# Fitting a nanobody to interleukin-1

How do you cover a greasy patch when charges of both signs surround it? That is the problem at this site on interleukin-1. Leucine, valine, proline and phenylalanine offer nonpolar surface, while the lysines, glutamates and aspartate beside them need either water or a suitable partner.

Here is the target: MQRGKDPHERAKNAKGYILCPYPYICILTFSTGLSVIRPIVGNIQDNNHLVWVLQGQTLISVPGKHGKVPVTIALTPCKHPEALEKDRGNPVYLGLKEPQFCLLCTKVEDQPTLKLTEQNIMDLYNQAEPVKPFLFYHNQSGTTSTFESVAFPGWFIAVCSKGDCSLILTQELGQTYTTDFKFTVLA

And here is the starting nanobody: EVQLVESGGGLVQAGGSLRLFCAASGFTFNNYFMAWLRQAPGKRREWVAYIVVNSGTEYADSVRDRFTISRDNAKNTVSLQMNSLKPEDTAIYFCAAHSFDTAYDYESANWYDHWGQGTQVTVSS

This is the structural model for those sequences.
């Protein structure tokens, strides 16, 4: 039986084929046996239908109005979660598909702060050790997701509920900020 | 024994270029953020640039587009190419390292685990 129809099997053609053996990673395999791993890409919204857009080197949340181009988010898992806290969610790296920026949790004046930095997400994925400032615990409940900083436990990616504000890290789970997002996979 | 050894400093005219090098030993180089910081006479040490992996770089605004940080993981070296040098760039330049396994504040000198002794760069006008 019947491994020839398994979606993880290599298709027999002159071009490559794509297998997604992990929840967050797809593999493009060519007939030569060469494989290219690529991150999952998708769109993100909050419960107030705000989308993320890039303004300079800062992500901001805005209404999904006609004429604004939401960013495409890239996501890869951490390959070695055993060095991280269990049961806090799946550790993932987050970035933009284009330009190649990744989200970084750092301190500015002793305050946990979310930043974008130029970084190829696959270089993070390929590291032998988790690069904790770039990691988030991804938790999904129903159709919504949260992203908690690995470097700063208890701090979550958030947007202001009214929009037109920068993405931040916050400990405040309430009416002013929302930490619940819908990630919709495109590929 | 952990060592970071800087070289390549010297005296240069304004508008000129220098390339600094830092050789690392005594730790697993590939598991560390590498950075350059500098200290001008009478001033506090300030961050200049960092590199996470081959492609993850950032620069202080005062040096952006003039300086380029790079690393060679096979040789355990990090370098700083400095172009269009200004007298304000005169300082002792330090190589520093911080591990991937803790919180990172790259602008604060307090967060680096390892430091070199520094190399002097003097830019005359």

Numbering runs sequentially along each chain, without an antibody scheme. Every structure and every shift in binding here comes from computation, not measurement.

At the outset, the binder's CDR1 loop lies against target Glu129, Val131 and Pro133. CDR2 reaches target Gln127 and Phe134, and CDR3 runs along target Thr106 and Lys107. Each candidate makes a few replacements in the template, meaning the best design so far.

## Val53 to Ile, Tyr104 to Val

Our model suggests that Val53 to Ile with Tyr104 to Val greatly enhances recognition of the target. In CDR2, valine rests on target Gln127, and the longer isoleucine also reaches Asp123 and Leu124. In CDR3, Val104 keeps the backbone hydrogen bond to target Thr106, adds one to the Lys107 backbone, and nestles against Thr106 and Pro133.

Elsewhere, binder Glu58 gains a salt bridge to target Lys115, while binder Ser55 loses hydrogen bonds. A closer fit plausibly explains the gain, though we cannot divide the credit. This becomes the template.

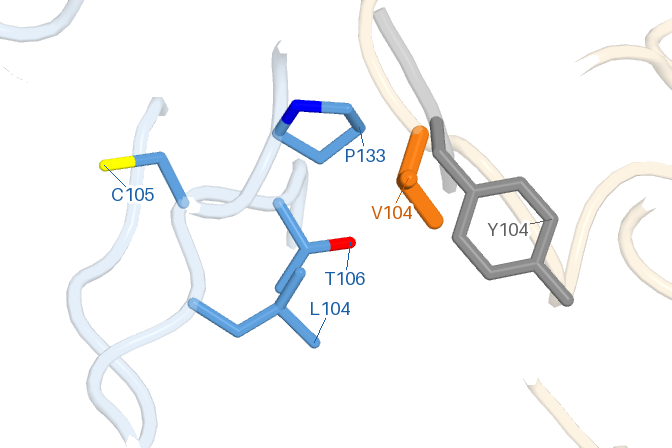
Tyr104 (gray) to Val (orange), with target Leu104, Cys105, Thr106 and Pro133 in blue. Throughout, dashed lines are the polar contacts of just the one model drawn; the text counts only contacts that most of the models share.

## Asn30 to His, Val52 to Phe, Val104 to Trp

The binder with Asn30 to His, Val52 to Phe and Val104 to Trp is a far weaker predicted hit than the template. It has no reliable placement, so its contacts are unknown. Both valines already sit against the target, at Phe134 and at Thr106 and Pro133, and large rings may crowd them. We keep the template.

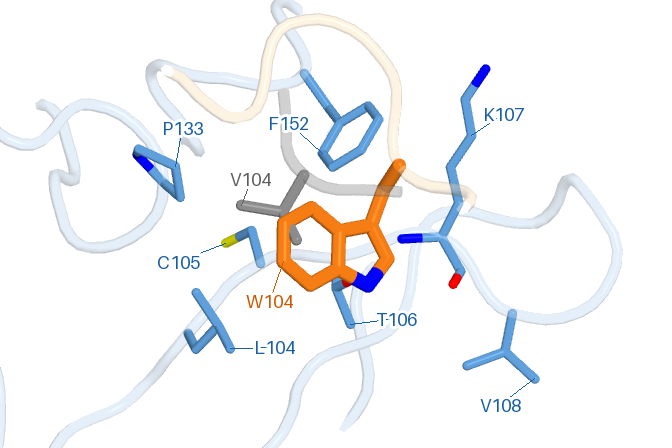
Val104 to Trp, overlaid on the earlier pose near target Thr106, Pro133 and Phe152.

## Val52 to Ile, Tyr106 to Leu, Asn110 to Asp

So here's the deal with Val52 to Ile, Tyr106 to Leu and Asn110 to Asp: this candidate is predicted to bind better. Ile52 keeps valine's contact with target Phe134. In CDR3, Leu106 only grazes target Thr106, where tyrosine rested, and position 110 has no lasting contact either way.

Binder Phe33 now meets target Phe134, binder Ala103 meets target Pro133, and target Lys115 trades binder Glu58 for a hydrogen bond with Tyr50. The benefit may lie in this resettling. All three replacements carry forward.

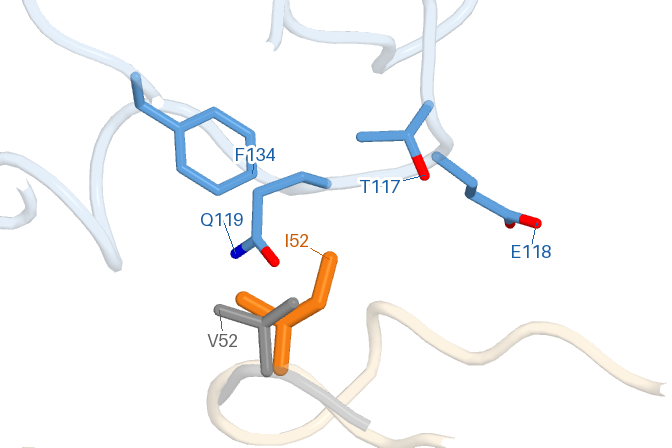
Val52 to Ile, with target Thr117, Gln119 and Phe134.

## Asn54 to Lys, Glu107 to Tyr

Our model suggests that Asn54 to Lys with Glu107 to Tyr hinders recognition. The CDR2 lysine, like the asparagine, only brushes target Asp123, so its charge finds no firm partner. In CDR3, Tyr107 exchanges a salt bridge to target Lys115 for packing against Val108 and Lys115.

Binder Glu58 takes over that bridge, but Asn30, Phe33 and Tyr50 lose contacts. These mixed changes identify no single culprit, and the template stays.

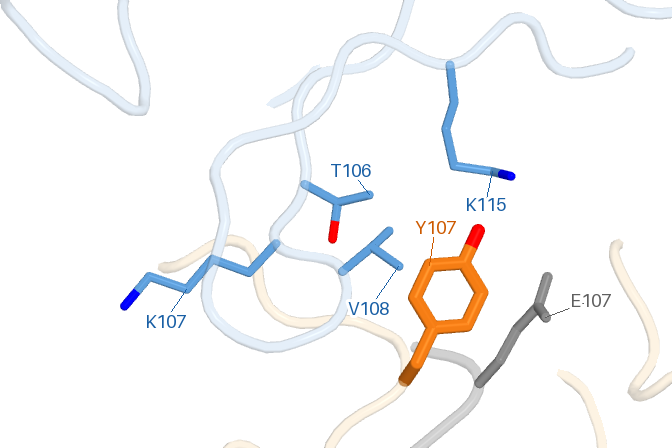
Glu107 to Tyr, beside target Val108 and Lys115.

## Gly56 to Tyr, Phe100 to Met, Asp101 to Ser

With Gly56 to Tyr, Phe100 to Met and Asp101 to Ser, we get a much weaker computed hit, and no trustworthy complex. In the template's CDR3, Phe100 covers target Val131 and Asp101 pairs with target Lys132. Serine removes that charge, while tyrosine adds bulk where CDR2 skims target Glu118 and Gln119. Any of these could matter, and none is kept.

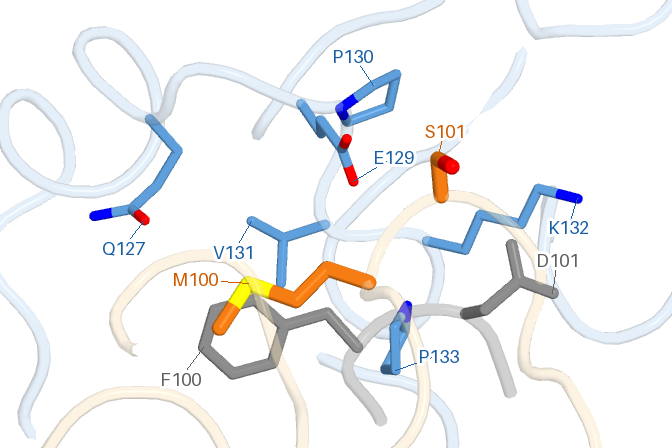
Phe100 to Met and Asp101 to Ser, near target Val131 and Lys132.

## Asn30 to Val, Ile53 to Tyr, Asp105 to Gln

Here's the story with Asn30 to Val, Ile53 to Tyr and Asp105 to Gln: predicted binding is far worse. The model cannot settle on an arrangement. In the template, the Asn30 backbone bonds to target Gln127, Asp105 lies along target Lys107, and Ile53 fits against the helix bearing target Leu124. Tyrosine may be too large there. The template stands.

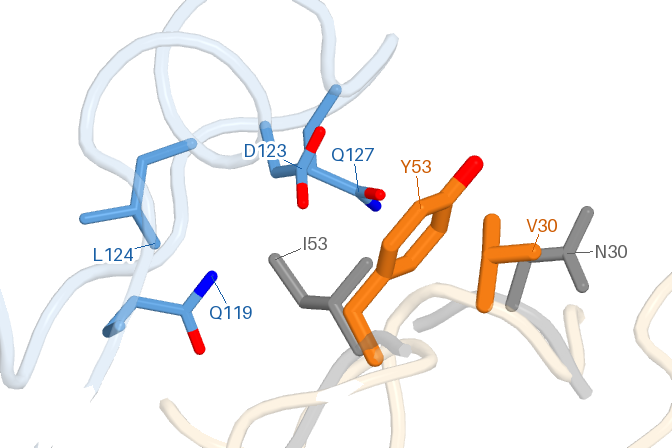
Ile53 to Tyr and Asn30 to Val, laid onto the earlier pose by target Asp123, Leu124 and Gln127.

## Asp101 to Arg, Thr102 to Ser

The model suggests that Asp101 to Arg with Thr102 to Ser severely hinders recognition. Reversing the charge moves the salt bridge from target Lys132 to Glu129 and gives up packing against Lys132. Serine, like threonine, hardly reaches target Pro133, and binder Asn30 loses its bond to target Gln127. The new bridge apparently does not repay the losses here, so we keep the template.

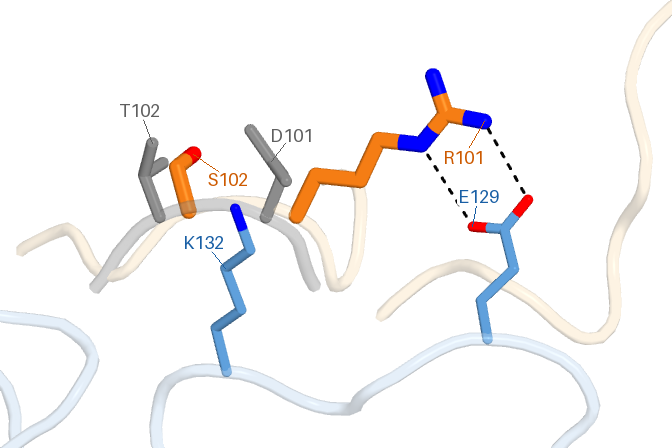
Asp101 to Arg and Thr102 to Ser, with target Glu129 and Lys132.

## Ile53 to Lys, Phe100 to Tyr, Val104 to Gln

The binder with Ile53 to Lys, Phe100 to Tyr and Val104 to Gln is a far weaker modelled hit, with no dependable pose. All three replacements add polarity, including a charge where the template meets target Leu124 and a hydroxyl near target Val131. Stripping water from such groups may be costly. The template is unchanged.

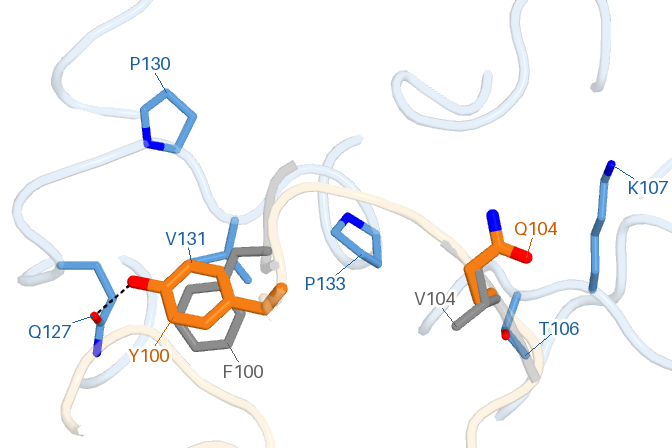
Phe100 to Tyr and Val104 to Gln, near target Thr106, Val131 and Pro133.

## Asn31 to Lys, Ile53 to Phe

So what about Asn31 to Lys with Ile53 to Phe? We expect it to bind far worse. Asn31 in CDR1 touches target Glu129, which could attract a lysine, yet no convincing complex emerges. Perhaps a rigid ring cannot copy isoleucine's fit against target Asp123, Leu124 and Gln127, though the lysine may also contribute. Neither carries forward.

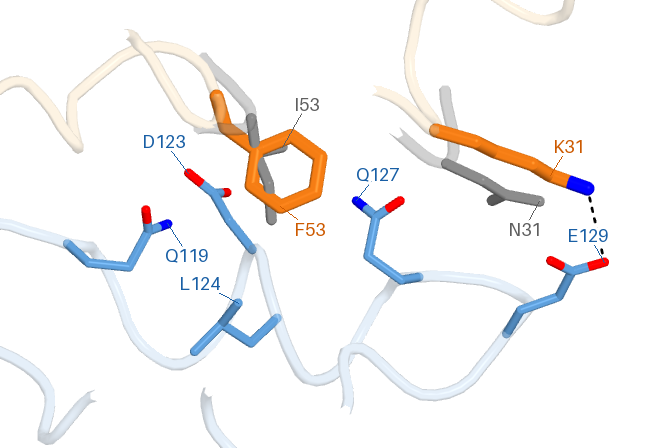
Ile53 to Phe and Asn31 to Lys, with target Leu124, Gln127 and Glu129.

## His98 to Leu, Asp101 to Arg, Glu107 to Tyr

Our model suggests that His98 to Leu, Asp101 to Arg and Glu107 to Tyr together enhance recognition. Position 98 has no steady target contact before or after. Arg101 gives up the bridge to target Lys132 and only skims the surface. Tyr107 spreads over target Thr106, Val108 and Lys115, and that lysine's salt bridge passes to binder Glu58. Binder Asn31 gains a hydrogen bond to target Glu129.

Notice that Arg101 and Tyr107 each appear in an earlier losing candidate. Leu98 might reshape CDR3 to suit them, but their earlier companions are also absent, and the contacts do not settle it. This is our new template.

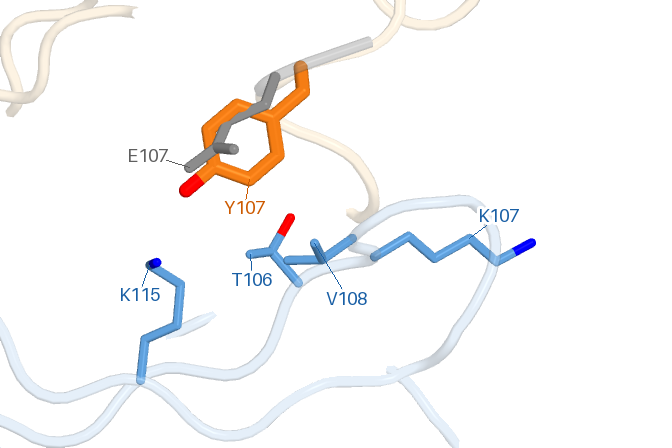
Glu107 to Tyr by target Thr106, Val108 and Lys115, with the old binder laid onto the new pose.

## Phe33 to Trp, Gly56 to His, Asp105 to Gln

Phe33 to Trp, Gly56 to His and Asp105 to Gln give a much weaker predicted hit, whose position is uncertain. Phe33 in CDR1 already covers target Val131, Pro133 and Phe134, so tryptophan may overfill that space. The other replacements add bulk near target Glu118 and Lys107. We keep the template.

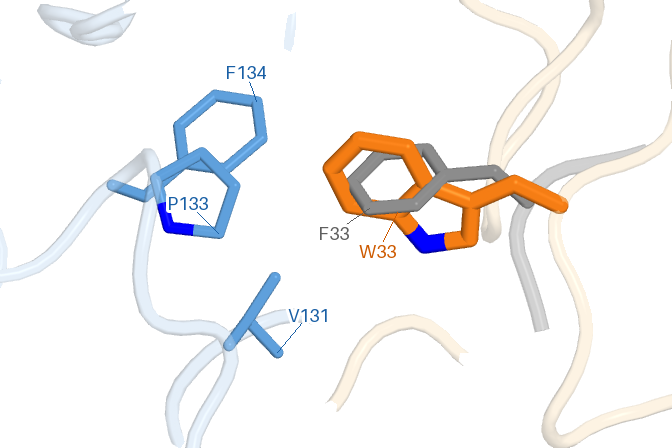
Phe33 to Trp, with target Val131, Pro133 and Phe134.

## Asn31 to Glu, Ser55 to Arg, Ala103 to Tyr

Here's the deal with Asn31 to Glu, Ser55 to Arg and Ala103 to Tyr: computed binding is far worse. Glu31 puts a negative charge beside target Glu129, in place of a hydrogen bond. Tyr103 leaves alanine's seat on target Pro133 and merely brushes Ala151.

Arg55 does form a salt bridge to target Glu118, where serine had no steady partner, but binder Ile53 loses target Asp123 and Leu124. Repulsion and lost packing probably outweigh the bridge. The template stays.

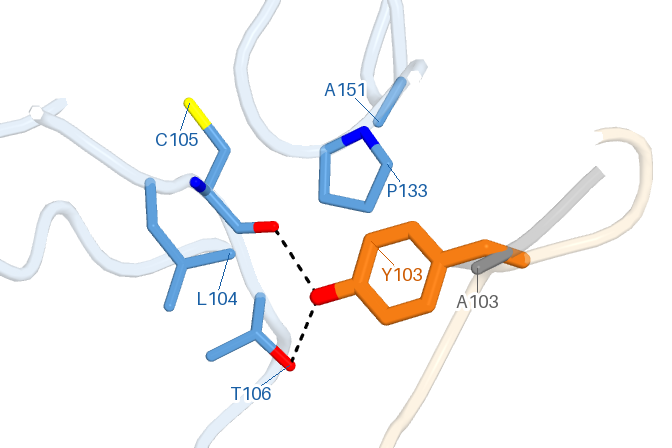
Ala103 to Tyr, near target Pro133 and Ala151.

## Ile52 to Leu, Phe100 to Asn, Asp105 to Asn

Our model suggests that Ile52 to Leu, Phe100 to Asn and Asp105 to Asn leave recognition about the same. Leu52 still meets target Phe134, and Asn105 still lies against target Lys107. Asn100 loses target Gln127 but keeps Val131 and the backbone bond to Lys132.

Neither the ring at 100 nor the charge at 105 therefore seems essential, although gains elsewhere, such as binder Ile53 reaching target Val131, could mask a cost. We retain the template.

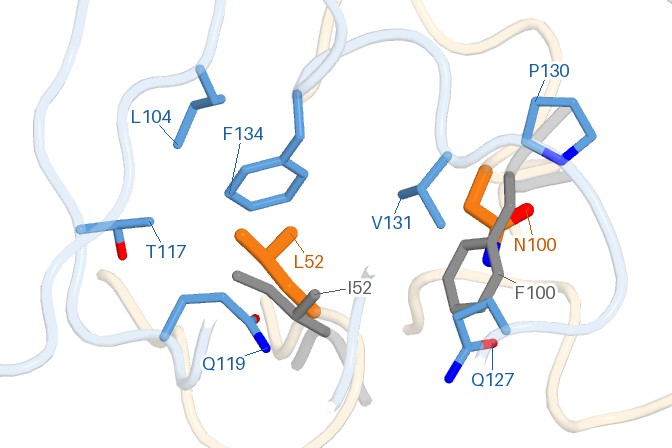
Phe100 to Asn and Ile52 to Leu, with target Gln127, Val131 and Phe134.

## Gly56 to Glu, Val104 to Tyr, Leu106 to Tyr

The binder with Gly56 to Glu, Val104 to Tyr and Leu106 to Tyr is a far weaker predicted hit and cannot be placed reliably. In the template, Val104 and Leu106 both make backbone hydrogen bonds to target Thr106. Restoring the starting tyrosines may disturb that close approach, while Glu56 could repel target Glu118. Nothing carries forward.

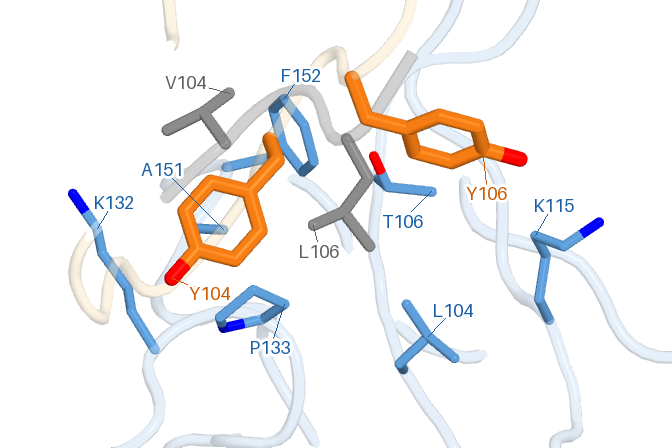
Val104 to Tyr and Leu106 to Tyr, overlaid on the earlier pose near target Thr106, Lys115 and Phe152.

## Ile52 to Asn, Asp105 to Thr

As for Ile52 to Asn with Asp105 to Thr, it is expected to bind far worse, and its geometry is unresolved. Asparagine offers a polar amide to target Phe134, which valine, isoleucine and leucine all meet with hydrocarbon. Branched threonine could also disturb the loop beside target Lys107. The template holds.

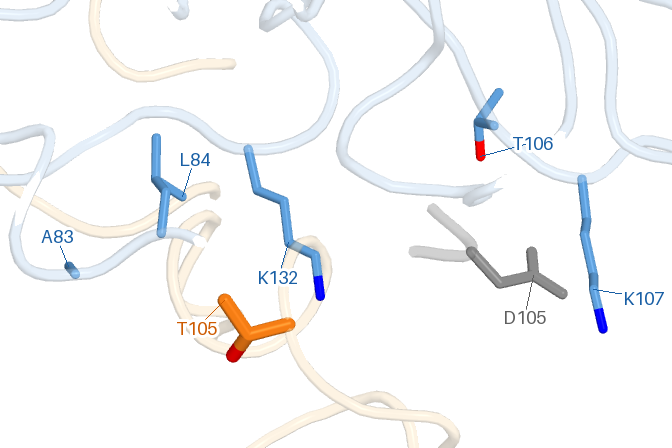
Asp105 to Thr, laid onto the earlier pose beside target Thr106 and Lys107.

## Gly56 to Asn, Arg101 to Glu

The model suggests that Gly56 to Asn with Arg101 to Glu strongly hinders recognition. Asn56 gains a hydrogen bond to the backbone of target Glu118. But where arginine only skims, Glu101 presses against target Pro130 and the like-charged Glu129.

Repulsion is a plausible cause. The shorter Asp101 of earlier templates pairs with target Lys132, so where the acid lands may matter more than its charge alone. We keep the template.

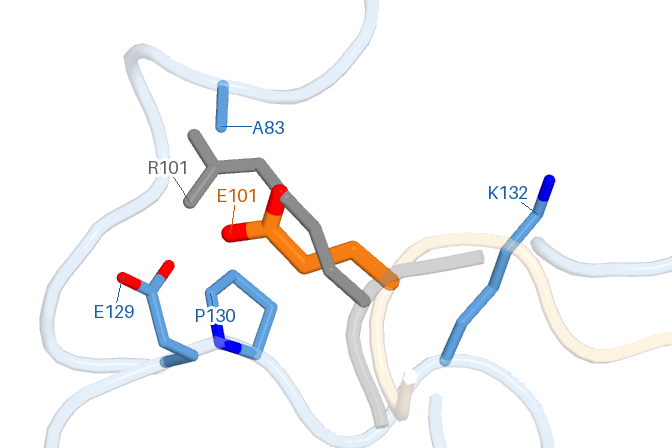
Arg101 to Glu, with target Glu129, Pro130 and Lys132.

## Asn31 to His, Gly56 to Arg, Thr102 to Trp

With Asn31 to His, Gly56 to Arg and Thr102 to Trp, the modelled hit is much weaker, and no credible pose appears. The candidate replaces a hydrogen-bond partner of target Glu129 and puts large side chains where small residues graze target Glu118 and Lys132. A light contact need not mean spare room. The template stays.

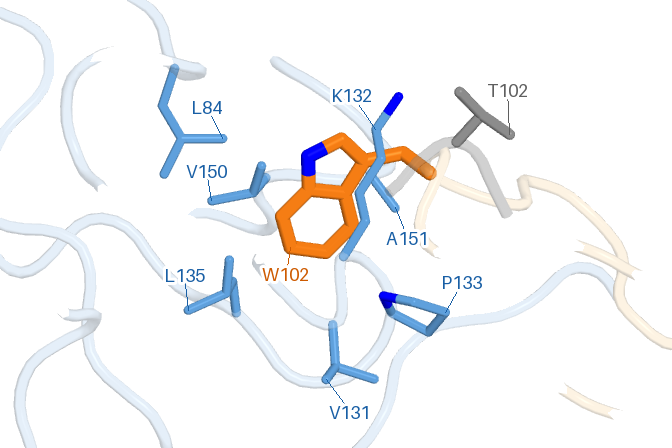
Thr102 to Trp, overlaid on the earlier pose near target Lys132 and Pro133.

## Arg101 to Leu, Tyr107 to Glu, Ser108 to Asp

So here's the deal with Arg101 to Leu, Tyr107 to Glu and Ser108 to Asp: predicted binding is far worse. Leu101 settles on target Pro130, and binder position 108 still has no steady contact. Glu107 gives up tyrosine's broad packing for a bridge to target Lys115, while binder Glu58 loses its own. The binder seemingly sacrifices surface just to swap one bridge for another, and the template stands.

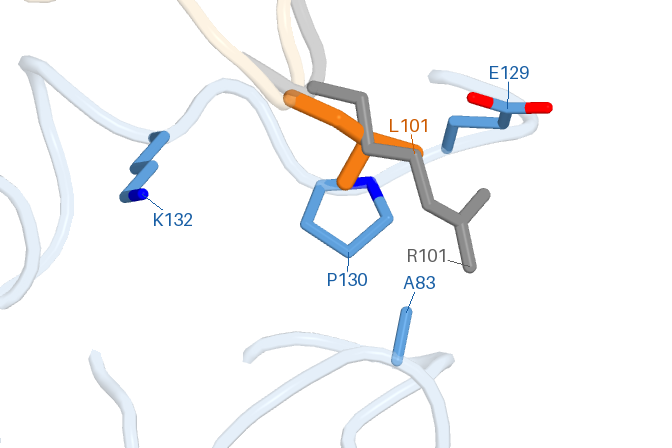
Arg101 to Leu, with target Ala83, Glu129, Pro130 and Lys132.

## The resulting design

The best design is the template formed by His98 to Leu, Asp101 to Arg and Glu107 to Tyr, which also inherits Ile52, Ile53, Val104, Leu106 and Asp110. It is predicted to bind far better than the start, with a confidently modelled interface.

Its sequence is: EVQLVESGGGLVQAGGSLRLFCAASGFTFNNYFMAWLRQAPGKRREWVAYIIINSGTEYADSVRDRFTISRDNAKNTVSLQMNSLKPEDTAIYFCAALSFRTAVDLYSADWYDHWGQGTQVTVSS

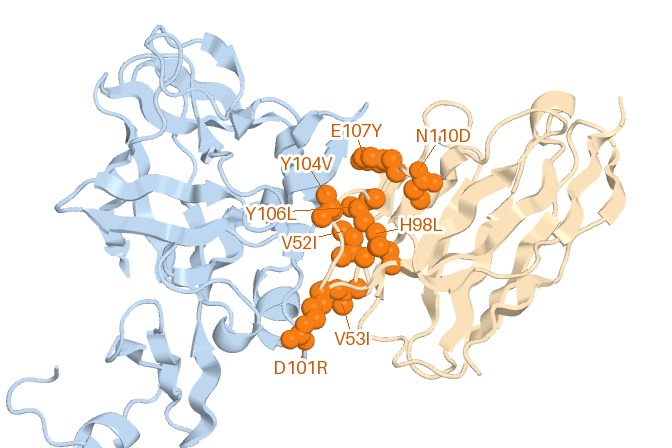
The final complex, with the target pale blue, the binder pale orange and side chains that differ from the start as orange spheres.

## What this target wants

The predictions favor compact hydrophobic side chains at the binder's core contacts: Ile52 on target Phe134, Ile53 on target Asp123, Leu124 and Gln127, Ala103 on target Pro133, and Val104 by target Phe152. Rings suit particular places, with Phe33 over target Val131, Pro133 and Phe134 and, in the final combination, Tyr107 over target Val108 and Lys115.

They also favor keeping the backbone hydrogen bonds from binder positions 100, 104 and 106 to target Lys132, Thr106 and Lys107. Around these, binder Asn31, Asn54 and Glu58 give polar partners to target Glu129, Asp123 and Lys115, respectively.

They disfavor bulky or polar residues at binder positions 52, 53 and 104, replacing Gly56, and bringing an acid close to target Glu129. Because every candidate combines replacements, these preferences remain inferences, and the same side chain can fare differently in different company.